The target was a LytTR family DNA-binding domain-containing protein from Fibrella forsythiae: MSIVTPSPTPLPGLHLRGLGRPLPISQIVRFEADDNYTRIYVRGQVHPLLYAYTLGVMCQRFPFMARITRSAAINPQHVQAVTRQGLELRNHPPVWLSRHYLKRLPAELSRARQVVDRQVYSKL

The starting design was a 70-residue minibinder: QIKPPNSAFLGLKRMQEAGVIGADSRKSQEIIAELAREEKPEVKRDLKKSNISPEVRREYEELLREIEAQ

Co-folded model of the target and the binder:
């Protein structure tokens, strides 16, 4: 039996106050631009975290997030459905998209999903 | 040179098949079918162009087969 290389470092993420470790990718639902800040919506939490980085910087640092509009990025793990009106998310309000963004959506979701899958596989 | 296709229809169809989006969602099936109808004339137009490589032509032909099977 060959020795399997162990999983690398924990997934990148954001610290929650008092946890002492980064938030797993699966807990991050959505980034929303708010002026020069980014709102970070976490699964199961009503109020977003507010971080002093622009959405562009956040998406560069966290490429598992799919930037679907200039003001919004979503984690493809939380997409329930794609409809004519936009994205339905699991246990989170929908994201309304114009037809222009809707037609560009699958390429970006696929790109982000490959990043998620690579990070999950490298952990295993 | 014509680039490989970047199909919204096929992307969503593959994501639905993979369980990334709800497989049984009627709303998702409707938009997938609508995108296939919109892409069909564009794919046929690209297949007629003389500046398409054999590899890219095969990708467009596969895409057209998927669209027509929809």
């Amino acid at each position: 039996m060959s020795i399997v290389t162990p999983s690398p470092t924990p997934l990148p993420g954001l610290h929650l106050r008092g946890l002492g470790r980064p938030l797993p990718i699966s807990q991050i639902v959505r980034f929303e631009a708010d002026d020069n800040y980014t709102r970070i919506y976490v699964r199961g939490q009503v109020h977003p975290l507010l971080y002093a980085y622009t959405l562009g910087v956040m998406c560069q640092r966290f490429p598992f997030m799919a930037r679907i509009t200039r003001s919004a990025a979503i984690n493809p793990q939380h997409v329930q459905a794609v409809t004519r009106q936009g994205l339905e998310l699991r246990n989170h309000p929908p994201v309304w998209l114009s037809r222009h963004y809707l037609k560009r959506l699958p390429a970006e979701l696929s790109r982000a999903r490959q990043v998620v899958d690579r990070q999950v596989y490298s952990k295993l | 040179q014509i680039k490989p296709p970047n199909s919204a229809f096929l992307g969503l169809k593959r994501m639905q098949e993979a369980g990334v989006i709800g497989a049984d969602s009627r709303k998702s099936q409707e938009i997938i079918a609508e995108l296939a109808r919109e892409e069909k004339p564009e794919v046929k137009r690209d297949l007629k162009k003389s500046n398409i490589s054999p590899e890219v032509r095969r990708e467009y032909e596969e895409l057209l087969r998927e669209i027509e099977a929809q």

The site on the target combined a strand, Gln80 to Thr83, with a helix bearing Leu102, Lys103, Pro106 and Leu109, and the basic Arg84 and Arg99 lay nearby. The binder's first helix rested mainly against that helix, while its connecting loop and second helix followed the strand and reached the basic residues. All structures and binding effects described here were computed, not measured.

## Candidate 1: Glu38Ala

With Glu38Ala in place, predicted binding was weaker than for the starting design. Glu38, on the binder's second helix, had formed salt bridges with target Arg99 and Lys103. The variant could not be placed reliably, but alanine can make neither bridge, which probably explained the loss.

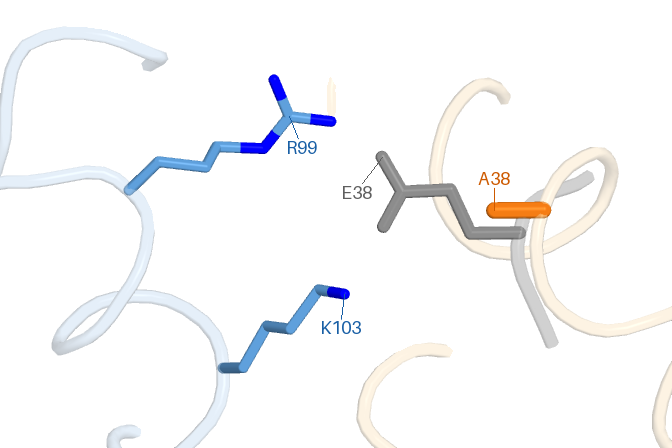
Glu38Ala near target Arg99 and Lys103, with the old side chain gray, the new one orange and target residues blue. Dashes in these pictures mark polar contacts in a single prediction; the text counts only contacts that most of the models share.

## Candidate 2: Glu34Arg

Glu34Arg was predicted to disfavor complex formation strongly. One turn earlier on the same binder helix, Glu34 had paired with target Arg84 and Arg99. No trustworthy arrangement emerged, though an arginine between two others would be expected to turn attraction into repulsion.

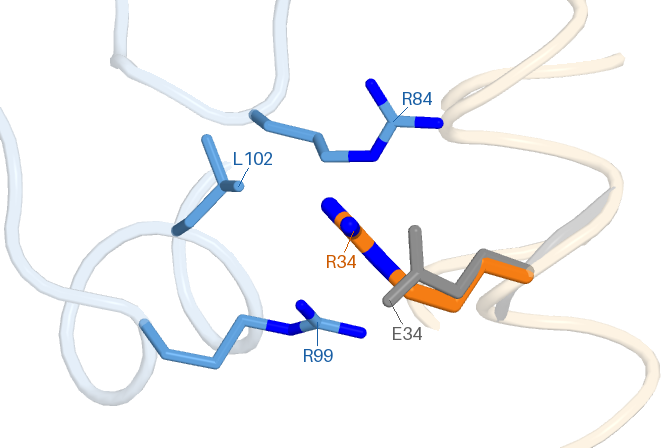
Glu34Arg laid onto the earlier design's pose, with target Arg84, Arg99 and Leu102.

## Candidate 3: Leu35Gln

The computed effect of Leu35Gln was a large drop in target engagement. Leu35, on the binder's second helix, had only grazed target Arg99 and Lys103, and the variant's placement was uncertain. Such slight contacts did not explain so large a penalty.

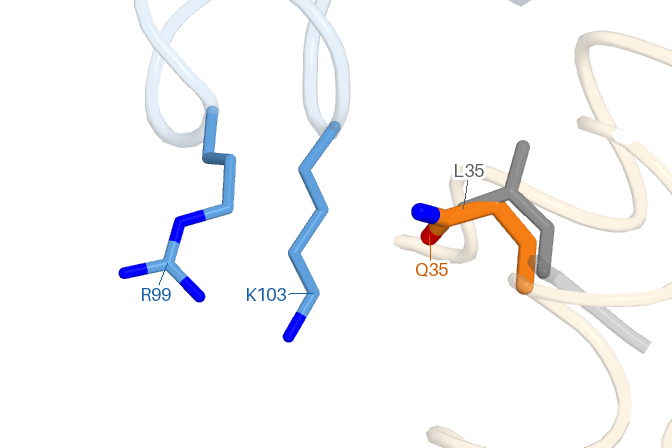
Leu35Gln beside target Arg99 and Lys103.

## Candidate 4: Glu38Leu

With Glu38Leu, modelled binding was weaker than for the starting design. The complex was poorly defined, but leucine offers bulk without the charge that had paired with target Arg99 and Lys103. Apparently a larger neutral side chain could not replace the carboxylate either.

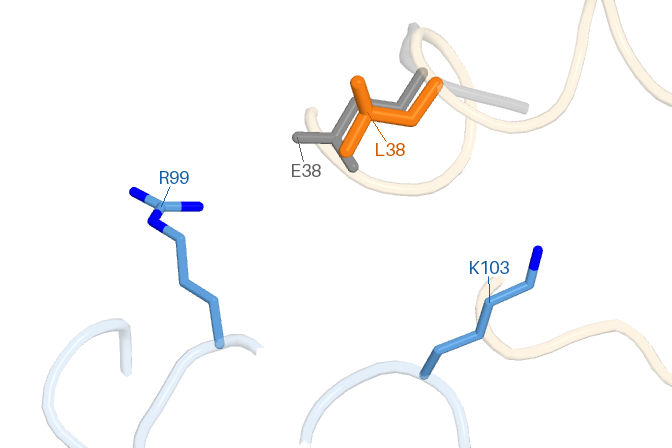
Glu38Leu beside target Arg99 and Lys103.

## Candidate 5: Ser28Ile

Ser28Ile likely disfavored complex formation, by a wide predicted margin. Ser28, on the binder's second helix, had hydrogen-bonded to the backbone of target Val82. The variant had no dependable placement; isoleucine lacks the hydroxyl and may also have crowded this close approach to the strand.

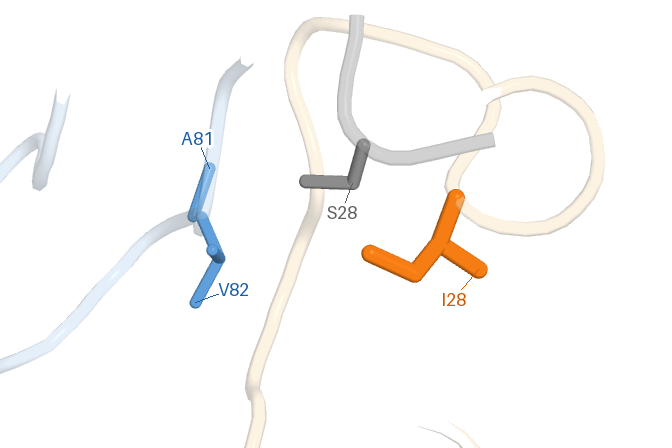
Ser28Ile beside target Ala81 and Val82.

## Candidate 6: Glu38Arg

Predicted target engagement fell sharply with Glu38Arg. The new geometry was uncertain, but a positive charge replaced the partner of target Arg99 and Lys103. Repulsion in that setting could explain why it fared worse than the neutral replacements. The starting sequence remained the working design.

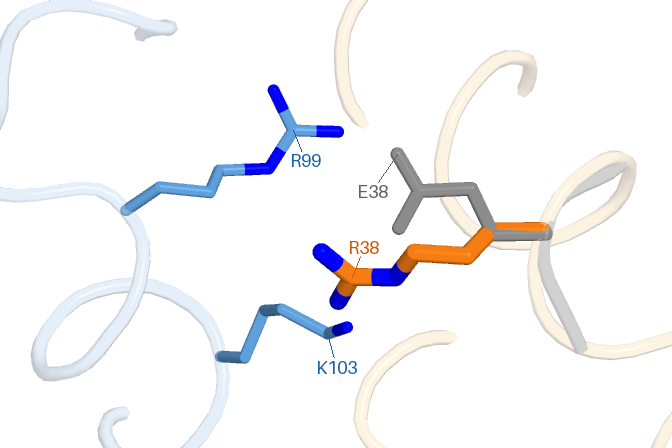
Glu38Arg laid onto the earlier design's pose, with target Arg99 and Lys103.

## Candidate 7: Ile31Phe

With Ile31Phe in place, predicted binding was stronger, and this became the working design. On the binder's second helix, isoleucine had lain against target Thr83 and Arg84; phenylalanine kept both and reached Val82 and Leu102. Binder Gly22 lost its backbone hydrogen bond to target Gln80, and binder Glu30 and Glu34 lost salt bridges to target Arg84 and Arg99, respectively. The ring's broader nonpolar contact seemingly outweighed those losses.

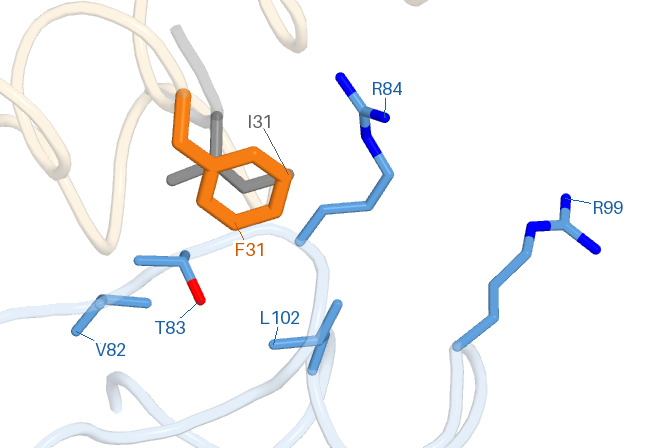
Ile31Phe among target Val82, Thr83, Arg84, Arg99 and Leu102.

## Candidate 8: Gly22Pro

Gly22Pro was predicted to favor complex formation and was carried forward alongside Ile31Phe. The glycine in the binder's loop had only brushed target Val79 and Gln80, whereas proline settled against Gln80. Proline also restricts the backbone, so it may have steadied the loop in a suitable shape.

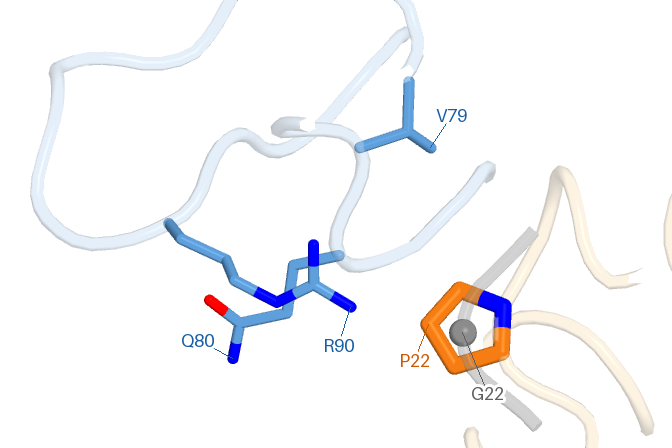
Gly22Pro near target Val79, Gln80 and Arg90.

## Candidate 9: Ala8Val

Ala8Val improved computed target engagement and joined the working design. By this stage Ala8, on the binder's first helix, made only marginal contact with target Lys103. Valine rested against that lysine, plausibly using its hydrocarbon stem as a nonpolar surface. Binder Met15 also traded target Pro106 for Ser110.

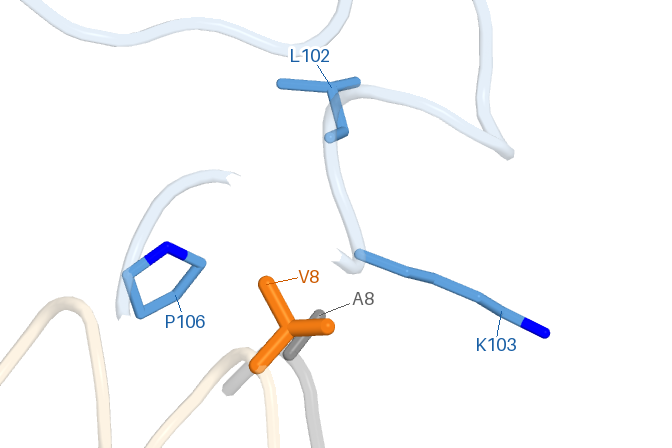
Ala8Val near target Leu102, Lys103 and Pro106.

## Candidate 10: Ser28Arg

With Ser28Arg, predicted binding was far weaker than for the working design. Serine's hydrogen bond to the backbone of target Val82 was given up, and no reliable complex resulted. Arginine can donate hydrogen bonds, but was probably, like isoleucine, too large for the space.

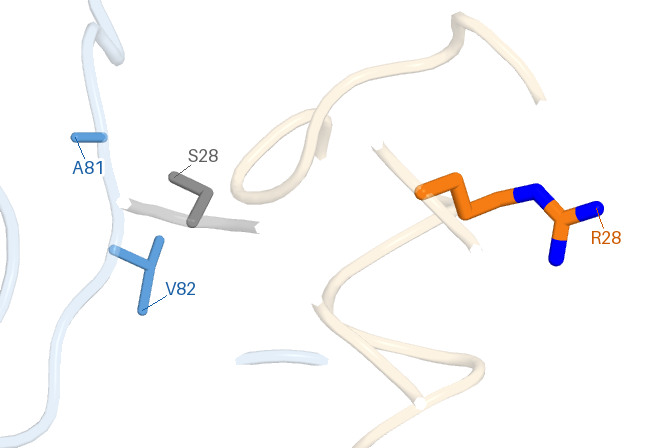
Ser28Arg laid onto the earlier design's pose, with target Ala81 and Val82.

## Candidate 11: Gly11Met

Gly11Met was computed to disfavor complex formation heavily. Glycine, on the binder's first helix, had scarcely met target Pro106, while methionine pressed against it. Binder Met15 moved from target Ser110 to Pro106, and binder Lys27 added packing against target Glu88. The added contacts did not explain the loss; perhaps glycine let the two helices approach more comfortably.

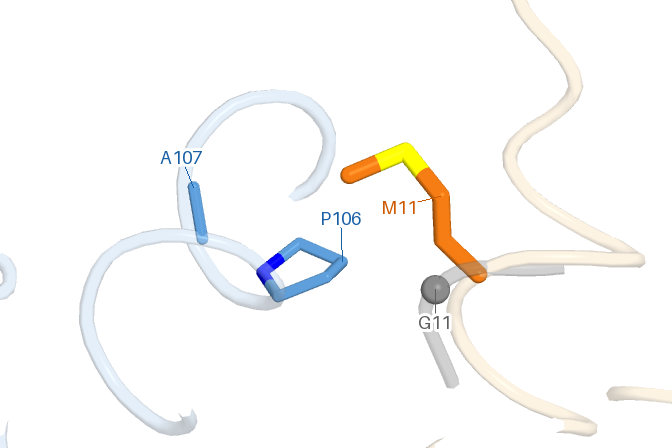
Gly11Met beside target Pro106 and Ala107.

## Candidate 12: Gly19Tyr

Modelled target engagement was reduced by Gly19Tyr. A glancing contact between this binder loop position and target Arg113 became a backbone hydrogen bond, and binder Met15 again exchanged target Ser110 for Pro106. The contacts gave no clear cause, although the loop may have needed backbone angles that glycine adopts more easily.

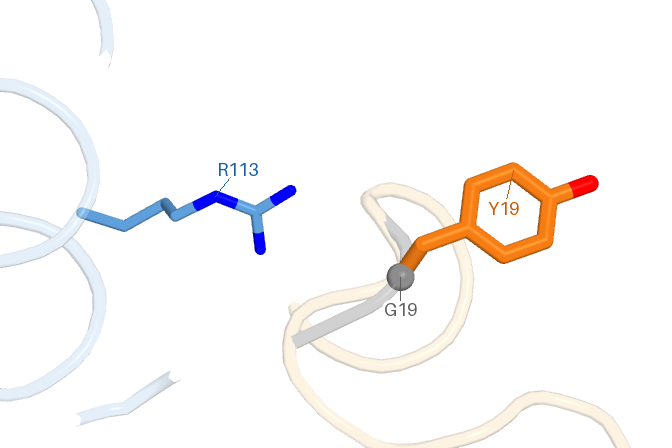
Gly19Tyr beside target Arg113.

## Candidate 13: Phe31Glu

With Phe31Glu in place, predicted binding was weaker. Glutamate stayed against target Thr83 and Arg84, adding a salt bridge to Arg84 and a hydrogen bond to its backbone, but gave up Val82. Binder Asn6 and Val8 picked up target Arg99, and Val8 also met Arg84, while binder Val8, Leu12 and Met15 lost target Lys103, Pro106 and Ser110, respectively. The polar gains apparently could not repay the lost packing.

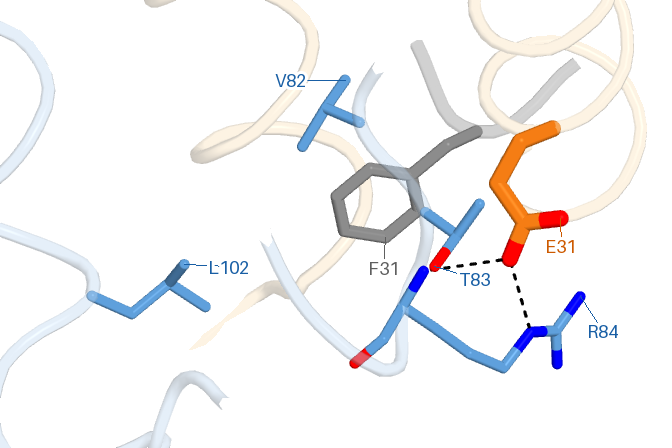
Phe31Glu among target Val82, Thr83, Arg84 and Leu102.

## Candidate 14: Val8Tyr

Val8Tyr was predicted to make complex formation much less favorable. Valine had contacted target Lys103; tyrosine reached Leu102 and Pro106 as well, but the binder shifted and its Met15 lost target Ser110. The ring probably could not fit without displacing the rest of the interface.

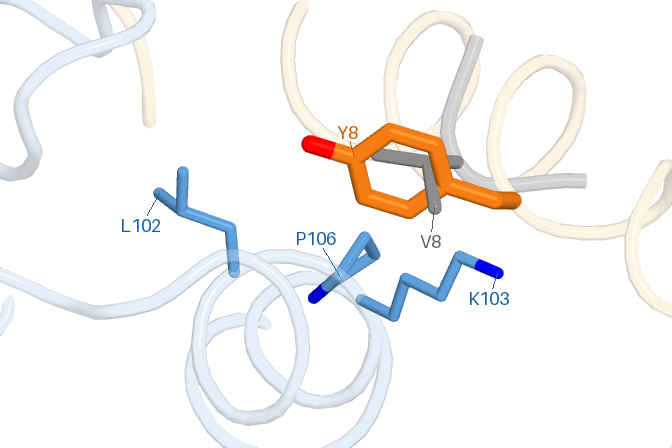
Val8Tyr near target Leu102, Lys103 and Pro106.

## Candidate 15: Ser25Thr

Ser25Thr greatly reduced computed target engagement. Serine, in the binder's loop, had lightly touched target Gln80 and Ala81. Threonine hydrogen-bonded to the Gln80 backbone and leaned on Ala81, while binder Met15 lost target Ser110. These changes did not account for the size of the drop.

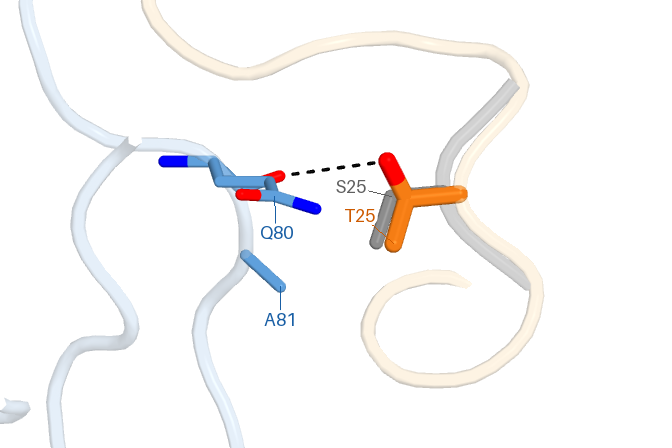
Ser25Thr beside target Gln80 and Ala81.

## Candidate 16: Ser25Tyr

With Ser25Tyr, modelled binding was also far weaker. Tyrosine made fuller contact than serine with target Gln80 and Ala81 and hydrogen-bonded to Glu88, as binder Met15 swapped target Ser110 for Pro106. Both larger residues at this position added contacts yet fared badly, suggesting little room beside the strand.

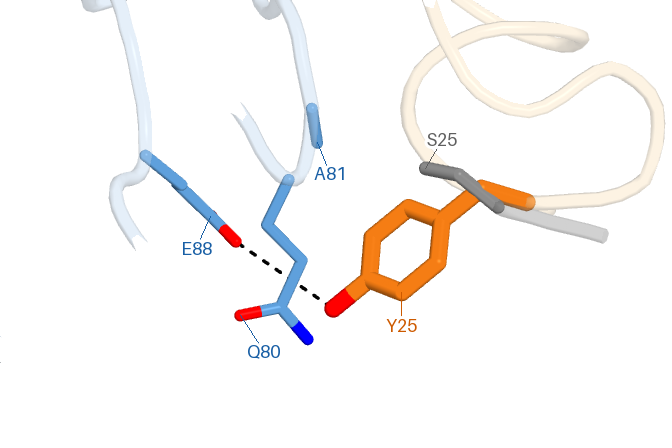
Ser25Tyr near target Gln80, Ala81 and Glu88.

## Candidate 17: Met15Val

Met15Val was predicted to leave complex formation essentially unaffected, and methionine was retained. On the binder's first helix, methionine had touched target Leu109 and Ser110, whereas valine touched Pro106 and Leu109. Nonpolar contact with Leu109, which both supplied, may have been enough.

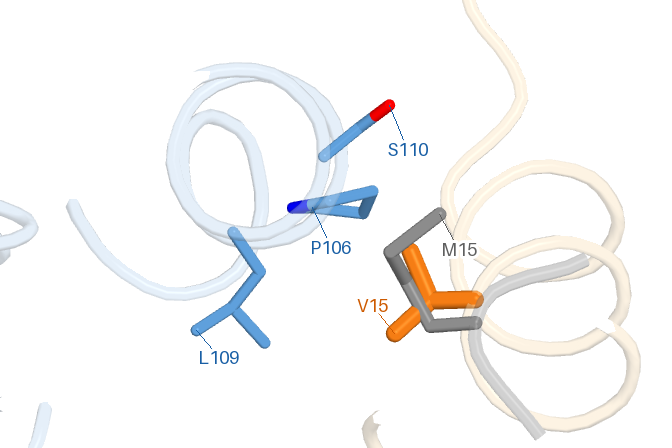
Met15Val near target Pro106, Leu109 and Ser110.

## Candidate 18: Phe31Thr

Predicted target engagement declined with Phe31Thr. The ring had covered target Val82, Thr83 and Arg84; threonine lay against Thr83 and hydrogen-bonded to the Val82 backbone. Binder Glu34 touched target Arg84 but lost its salt bridge. As with glutamate, a polar bond seemed a poor exchange for broad packing.

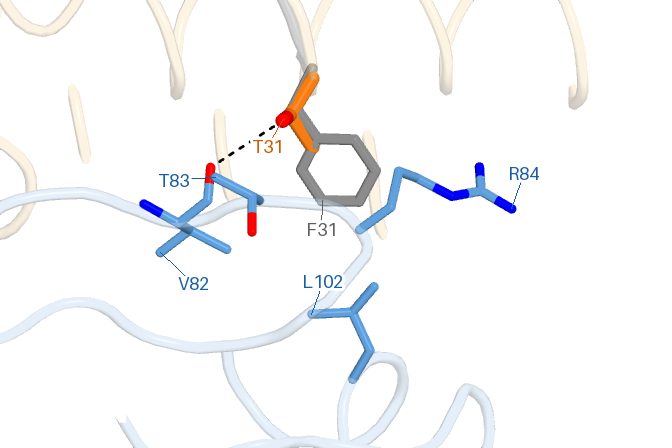
Phe31Thr among target Val82, Thr83, Arg84 and Leu102.

## Candidate 19: Glu38Lys

With Glu38Lys in place, predicted binding was about the same, and the working design kept glutamate. Binder Glu38 now paired with target Arg84 rather than Arg99 and Lys103, and lysine put a like charge near that arginine. The contacts did not explain this tolerance. Position 38 may have mattered less once its partners had changed and packing elsewhere had improved.

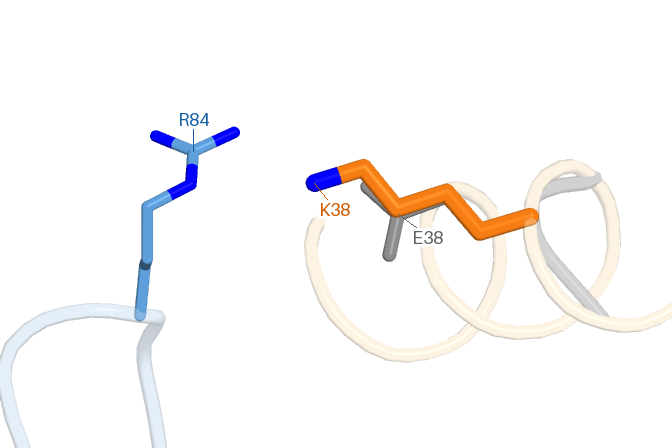
Glu38Lys beside target Arg84.

## The resulting design

The best design was candidate 9, Ala8Val + Gly22Pro + Ile31Phe, with a confidently modelled interface and far better predicted binding than the start: QIKPPNSVFLGLKRMQEAGVIPADSRKSQEFIAELAREEKPEVKRDLKKSNISPEVRREYEELLREIEAQ

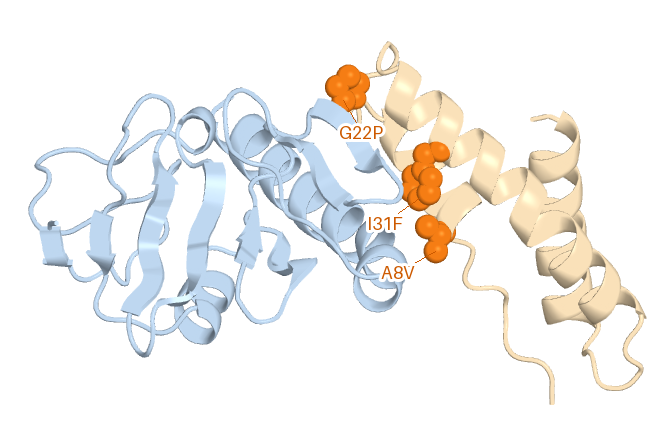
The final complex, with the target pale blue, the binder pale orange and the side chains of Ala8Val + Gly22Pro + Ile31Phe as orange spheres.

Along the target's strand, the predictions favored an aromatic ring at binder position 31 over target Val82 to Arg84, a proline at 22 against target Gln80, and a small hydroxyl at 28 bonded to the backbone of target Val82. Against the target's helix they favored a modest nonpolar side chain at binder position 8 and accepted methionine or valine at 15. Binder Leu12, Val20 and Ile21 added nonpolar contacts and Lys27 paired with target Glu88, though none of these was varied.

Facing the target's basic residues, the predictions favored glutamate over arginine at binder position 34, while the preference for glutamate at 38 was evident only in the starting design. They disfavored polar replacements at binder positions 31 and 35, tyrosine at 8, and added bulk at Gly11, Gly19, Ser25 and Ser28, even where the larger residue made new contacts.